The target, a peptidase A2 domain-containing protein from Katanobacteria (possibly one domain of it): MCAVVIDYRLDRFVDKLGREALVYVPIIDLVLHANHKYSPGLACYLDTGAHYNVFPEEVALASFGMSQKSISKGLELPILGVGGCSATAYGFDVEIIHPYFKFMSKIYFLKNQPFPLLGRVGFMDHFDKITLNEKDKKLELVI

The starting design, a 65-residue minibinder: MVEIDEEKLKKIDPNAKVTESDSGDIIVWFSKDGTDPYLNVIIYDKDGNYETFGVPENIAKEITQ

The two are predicted to dock like this:
């Protein structure tokens, strides 16, 4: 049995009234490897409501030496926005690396995506069990 | 091939981790207090070249054998 325990990280956000709030959230630090290049450590949000891994386009531009043209050659994933507007994310095979696990997966890069999101397909489905312990503010990943 | 001096590494950060990518590159992960975040890394290729993220460059030389 291999289990990784990650303490929730205290995250600061501003609510609709401009008031600062603090909340503990499950953030996982990852290094990505693609195109013979490595990202820095990236604080990635575990998002049970996301179907796929969707990351800011800036990660591909800054970390993998890609251009917007080369990003657009990735696997297309249409994103339907509010009001019927759509955007396209572009998927690439990426090695996801953590101190306790690593695997190949698909990461979709999307223009104007604000945060790296780890989704159900391509991240969560690599684990036998995922536990969000809200009382203890701990994420447990069973491999 | 790069070899990490574990004694020197643990003197700098007793909770540091060393991992290997599928390409055989070595990733050294640093923490502030033994918990997340592990955002500061050094990456060594098979030829001994390295890149640092959030870690002073002298550390990359100091922790190799």

The site spans target strands carrying D29, V31, E95, I97 and K102, and loops carrying Y38 to G41, P99 and Y100. The binder meets it with four strands and their connecting loops. All structures and effects described here come from computational models, and none has been checked by experiment. Each trial alters the baseline, the best design so far.

Trial 1 changes F to R at position 53, in the binder's fourth strand, where the ring rests against target S39 and P40. This is predicted to impair binding severely. R53 keeps P40 and hydrogen-bonds to the backbone of target Y38, but leaves S39. The new bond probably cannot replace a flat ring lying along the loop.

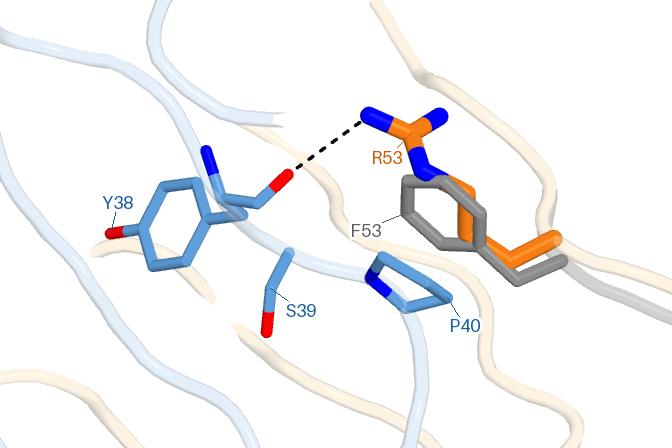
F to R at position 53 near target Y38, S39 and P40, with the old side chain gray, the new one orange and target residues blue. These views use one predicted model apiece and draw its polar contacts as dashes; the text follows the consensus of the predictions, so the two can differ.

Trial 2 changes D to L at position 25, a second-strand residue that touches and hydrogen-bonds to target Y38. Affinity is expected to fall. L25 reaches target H33 and Y38, but both it and binder S21 lose their hydrogen bonds to that tyrosine, which may account for the cost.

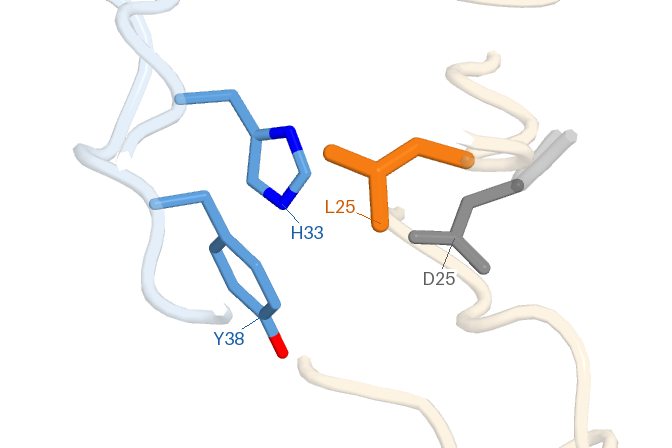
D to L at position 25, with target H33 and Y38.

In trial 3, L goes to F at position 39, a loop residue nestled against target D29, G41, L42 and A43. The change is predicted to impair binding. F39 retains only G41, adding a backbone hydrogen bond to it. The rigid ring may fit this spot poorly.

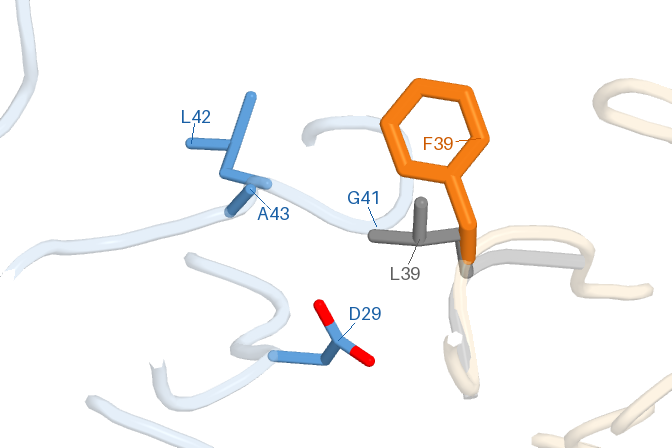
L to F at position 39, with target D29, G41, L42 and A43.

Trial 4 changes V to F at position 41, in the third strand, facing target V31. Predicted binding stays about the same, so the baseline keeps V. The ring adds target P40, but hydrogen bonds to target Y100 and D29 disappear elsewhere, perhaps cancelling the gain.

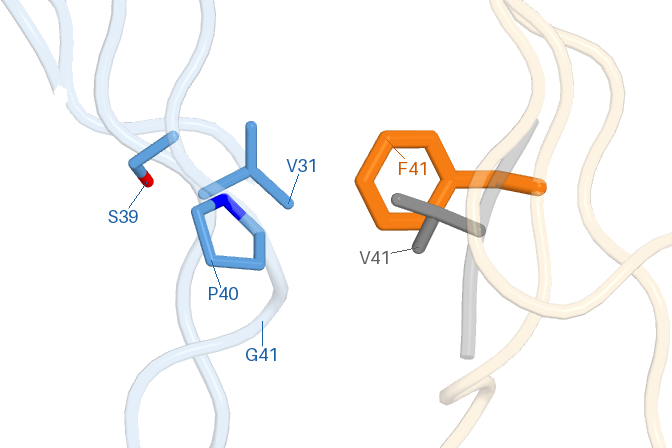
V to F at position 41, with target V31 and S39 to G41.

Trial 5 changes D to S at position 22. This loop aspartate forms a salt bridge with target K102 and a backbone hydrogen bond with target E95, whose negative charge lies close to its own. The change is expected to enhance affinity and joins the baseline. S22 keeps the backbone bond and gains another hydrogen bond to E95. Trading repulsion for that bond seems to outweigh the lost salt bridge.

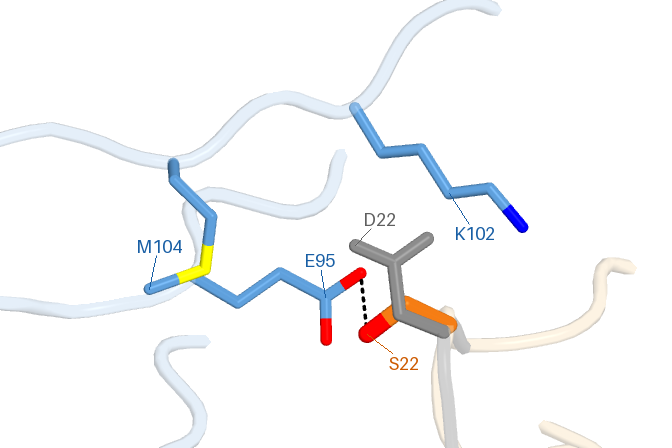
D to S at position 22, with target E95, K102 and M104.

Trial 6 changes F to I at position 53, replacing the ring that covers target S39 and P40. A large drop in affinity is predicted. I53 touches only P40, suggesting that hydrophobicity is not enough without the ring's reach.

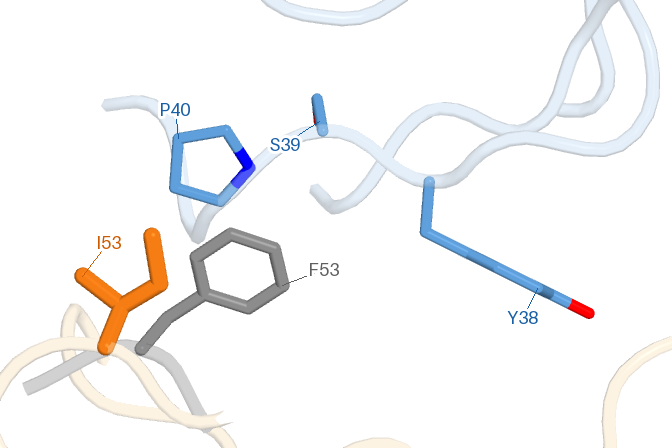
F to I at position 53, with target Y38, S39 and P40.

Trial 7 changes W to F at position 29, where the second strand meets a largely nonpolar patch of target V31, I97, H98 and P99. This is predicted to improve binding, and F29 is carried forward. It preserves all those contacts, although binder T19 parts from target P99. The smaller ring may sit more comfortably, but the contacts give no clear explanation.

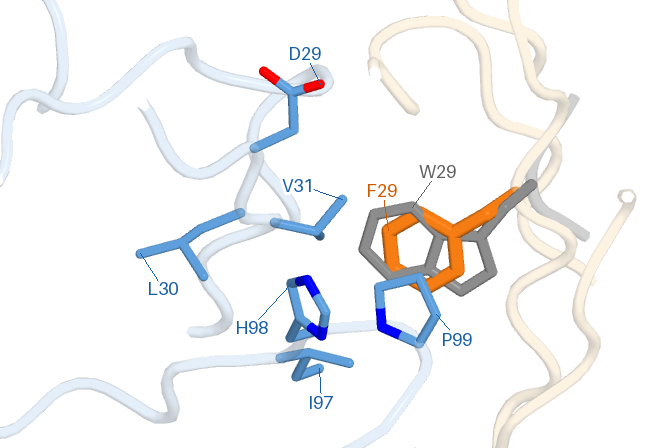
W to F at position 29, with target V31 and I97 to P99.

In trial 8, F goes to L at position 53, again opposite target S39 and P40. Affinity is expected to decline. L53 holds P40 but loses S39, as R and I did, which points to the value of a ring spanning both.

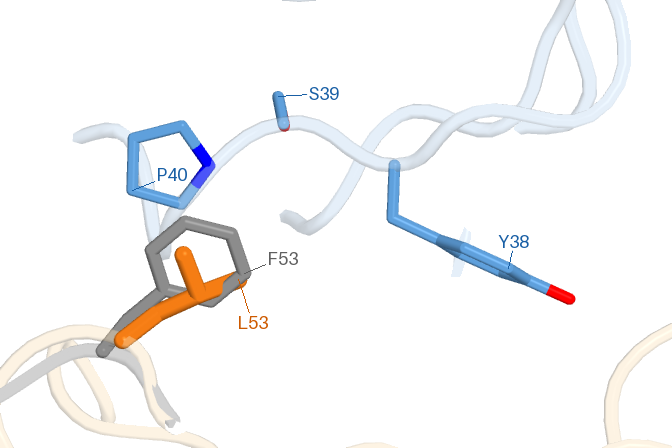
F to L at position 53, with target Y38, S39 and P40.

Trial 9 changes K to F at position 17. This first-strand lysine lies along target P99 and Y100 and hydrogen-bonds to Y100. The change is predicted to impair binding sharply. F17 still touches both residues but cannot supply the hydrogen bond, the likely source of the loss.

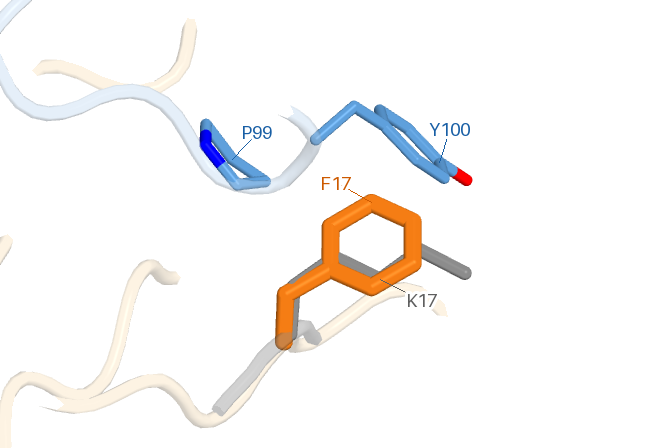
K to F at position 17, with target P99 and Y100.

Trial 10 changes L to K at position 39, whose leucine contacts target D29 and G41 to A43. Little effect on affinity is expected, and L stays. K39 keeps only G41, with a backbone hydrogen bond, just as F39 did. The contacts therefore do not explain their different outcomes, though lysine's flexibility or its charge near target D29 might help.

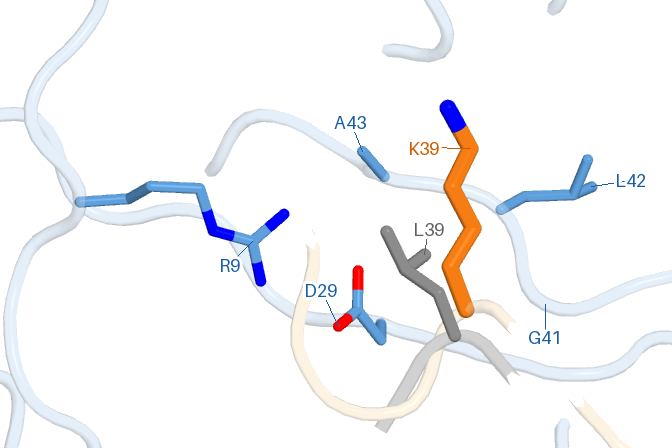
L to K at position 39, with target R9, D29 and G41 to A43.

Trial 11 changes S to T at position 21, a first-strand residue that touches and hydrogen-bonds to target Y38. The models predict weaker binding. T21 keeps both interactions and also reaches target I97, so no lost contact is to blame. Its extra methyl group may crowd the spot.

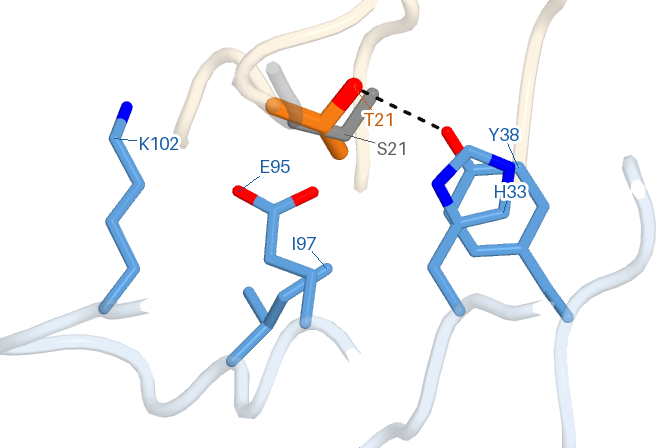
S to T at position 21, with target H33, Y38 and I97.

In trial 12, S goes to A at position 23, a loop residue that only grazes target H33 and Y38. Predicted affinity is essentially unchanged, and S remains. A23 is just as peripheral, so the hydroxyl appears to contribute little.

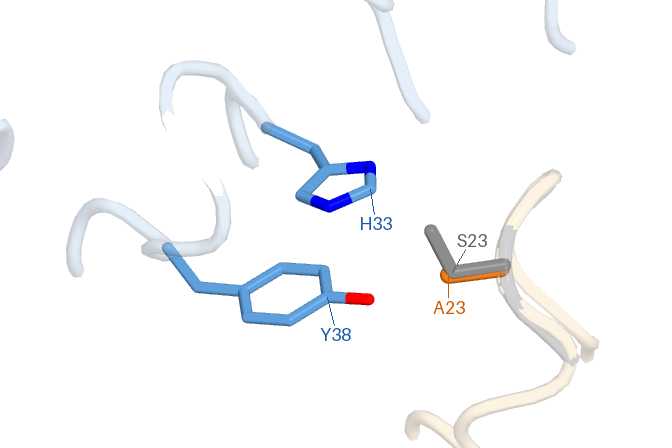
S to A at position 23, with target H33 and Y38.

Trial 13 changes D to S at position 25, the aspartate hydrogen-bonded to target Y38. This is expected to reduce affinity. S25 still touches and bonds to that tyrosine, and binder S23 now bonds to it too. With both L and S falling short, the carboxylate itself may matter, perhaps as a stronger hydrogen-bond acceptor.

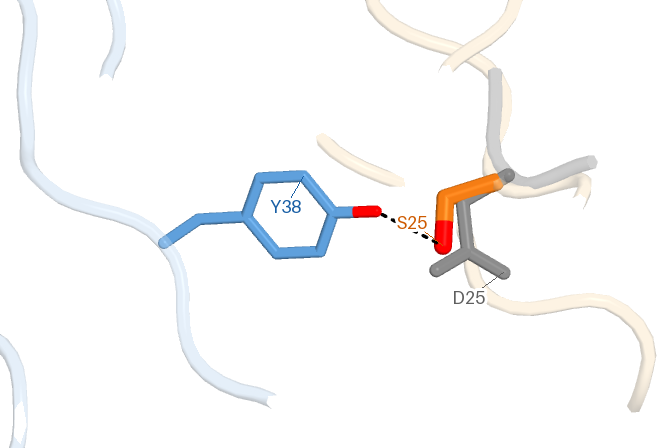
D to S at position 25, with target Y38.

Trial 14 changes F to L at position 29, which covers target V31, I97, H98 and P99. Binding is predicted to suffer. L29 reaches only P99, and the backbone hydrogen bond from binder Y38 to target D29 is lost. Leucine seems too small to fill the patch.

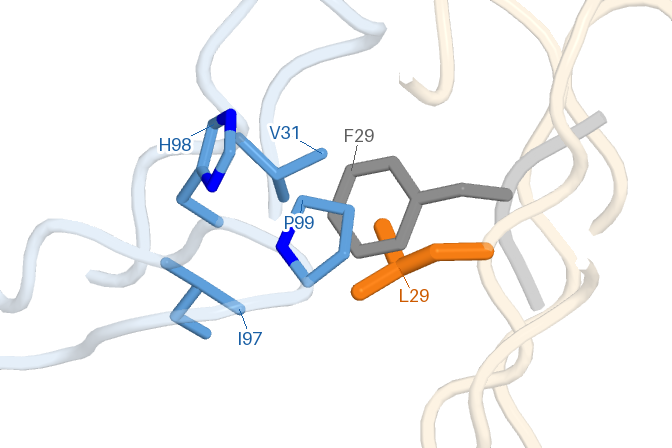
F to L at position 29, with target V31 and I97 to P99.

Trial 15 changes I to K at position 43, a third-strand residue leaning on target Y38. Lower affinity is expected. K43 still meets the tyrosine, but binder I27 loses target I97. A flexible, charged side chain may support this nonpolar cluster less well.

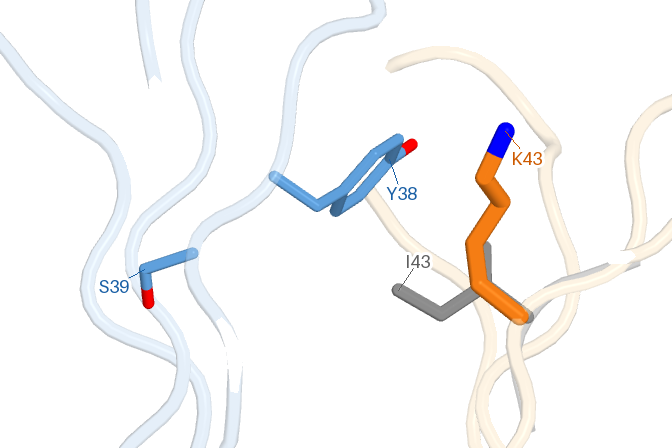
I to K at position 43, with target Y38 and S39.

In trial 16, F goes to I at position 29, over target V31 and I97 to P99. This is predicted to impair binding greatly. Like leucine, I29 keeps only P99, and binder Y38 loses its bond to target D29, along with its contact to P99. Binder K32 also comes near the like charge of target R9. The ring probably helps seat the neighboring loop.

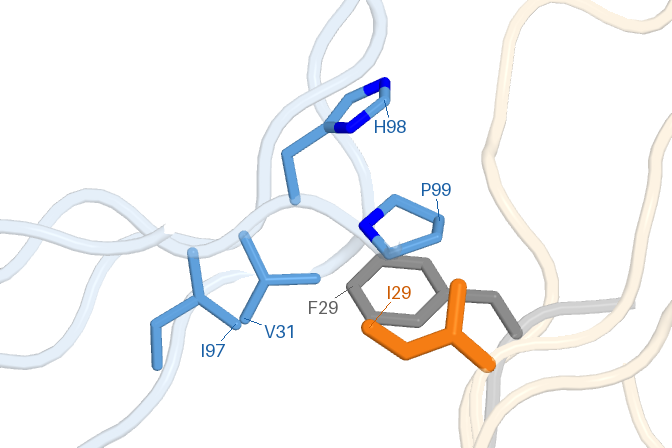
F to I at position 29, with target V31 and I97 to P99.

Trial 17 changes S to Q at position 23, at the fringe of target H33 and Y38. The change is expected to reduce affinity. Q23 touches and hydrogen-bonds to target H33 and H36, so the contacts alone would suggest otherwise. Exposed bonds may not repay the cost of fixing a long side chain in place.

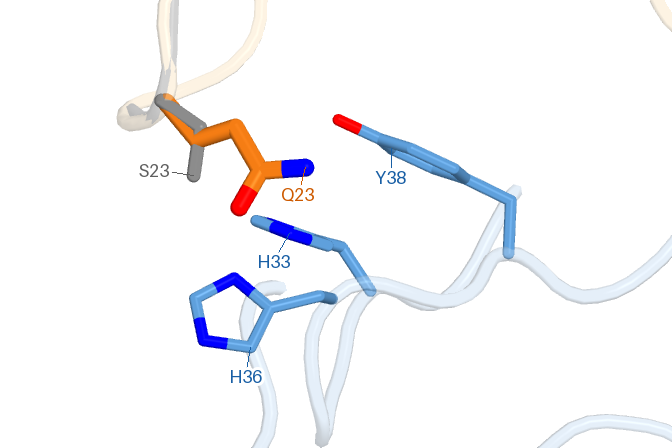
S to Q at position 23, with target H33, H36 and Y38.

Trial 18 changes K to W at position 17, the lysine lying on target P99 and bonded to target Y100. Much weaker binding is predicted. W17 touches both but lacks the hydrogen bond, and binder L39 slips off target L42 and A43. As with F, aromatic surface seems a poor substitute for the lysine's polar tip.

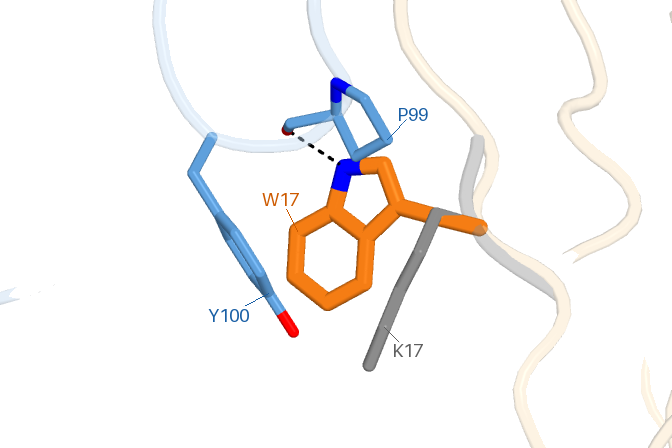
K to W at position 17, with target P99 and Y100.

Trial 19 changes P to I at position 37, a loop proline that in the baseline makes only glancing contact with target R9 and D29. This is predicted to improve binding, and I37 enters the baseline. It settles against R9, while binder D36 gains contact with target I6. Greater reach and a backbone freed from proline may both bring the loop closer.

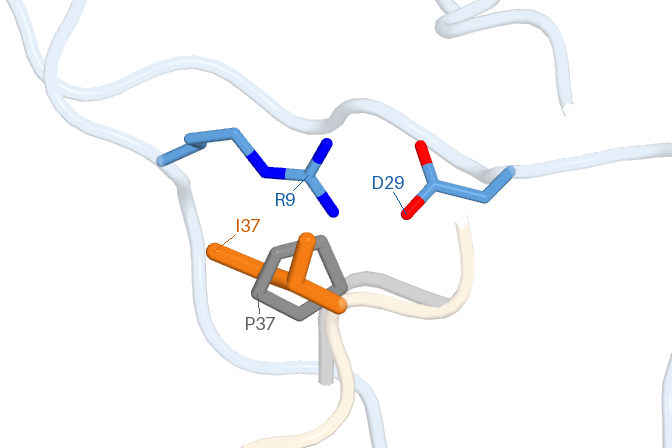
P to I at position 37, with target R9 and D29.

The best design combines D to S at position 22, W to F at position 29 and P to I at position 37. It is predicted to bind far better than the start, with a confidently modelled interface.

Its sequence: MVEIDEEKLKKIDPNAKVTESSSGDIIVFFSKDGTDIYLNVIIYDKDGNYETFGVPENIAKEITQ

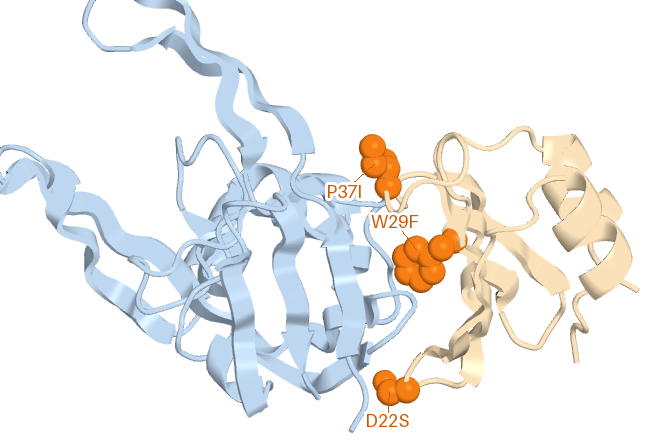
The final complex, with the target pale blue, the binder pale orange and side chains that differ from the start as orange spheres.

For this target, the predictions favor phenylalanine at binder position 29, covering target V31 and I97 to P99, and at position 53, spanning target S39 and P40. Aliphatic replacements fare worse at both, as do R at 53 and the larger W at 29. They also favor lysine at 17, bonded to target Y100, over aromatic rings, and binder S21, D25 and I43 around target Y38.

In the binder's loops, the models prefer a neutral hydrogen-bonding serine at 22 to an acid beside target E95, and isoleucine to proline at 37 against target R9. There is some latitude at 41 (V or F), 39 (L or K, but not F) and 23 (S or A, but not Q). Added bulk at 21 or 23 is best avoided, since the extra contacts there come with lower predicted affinity.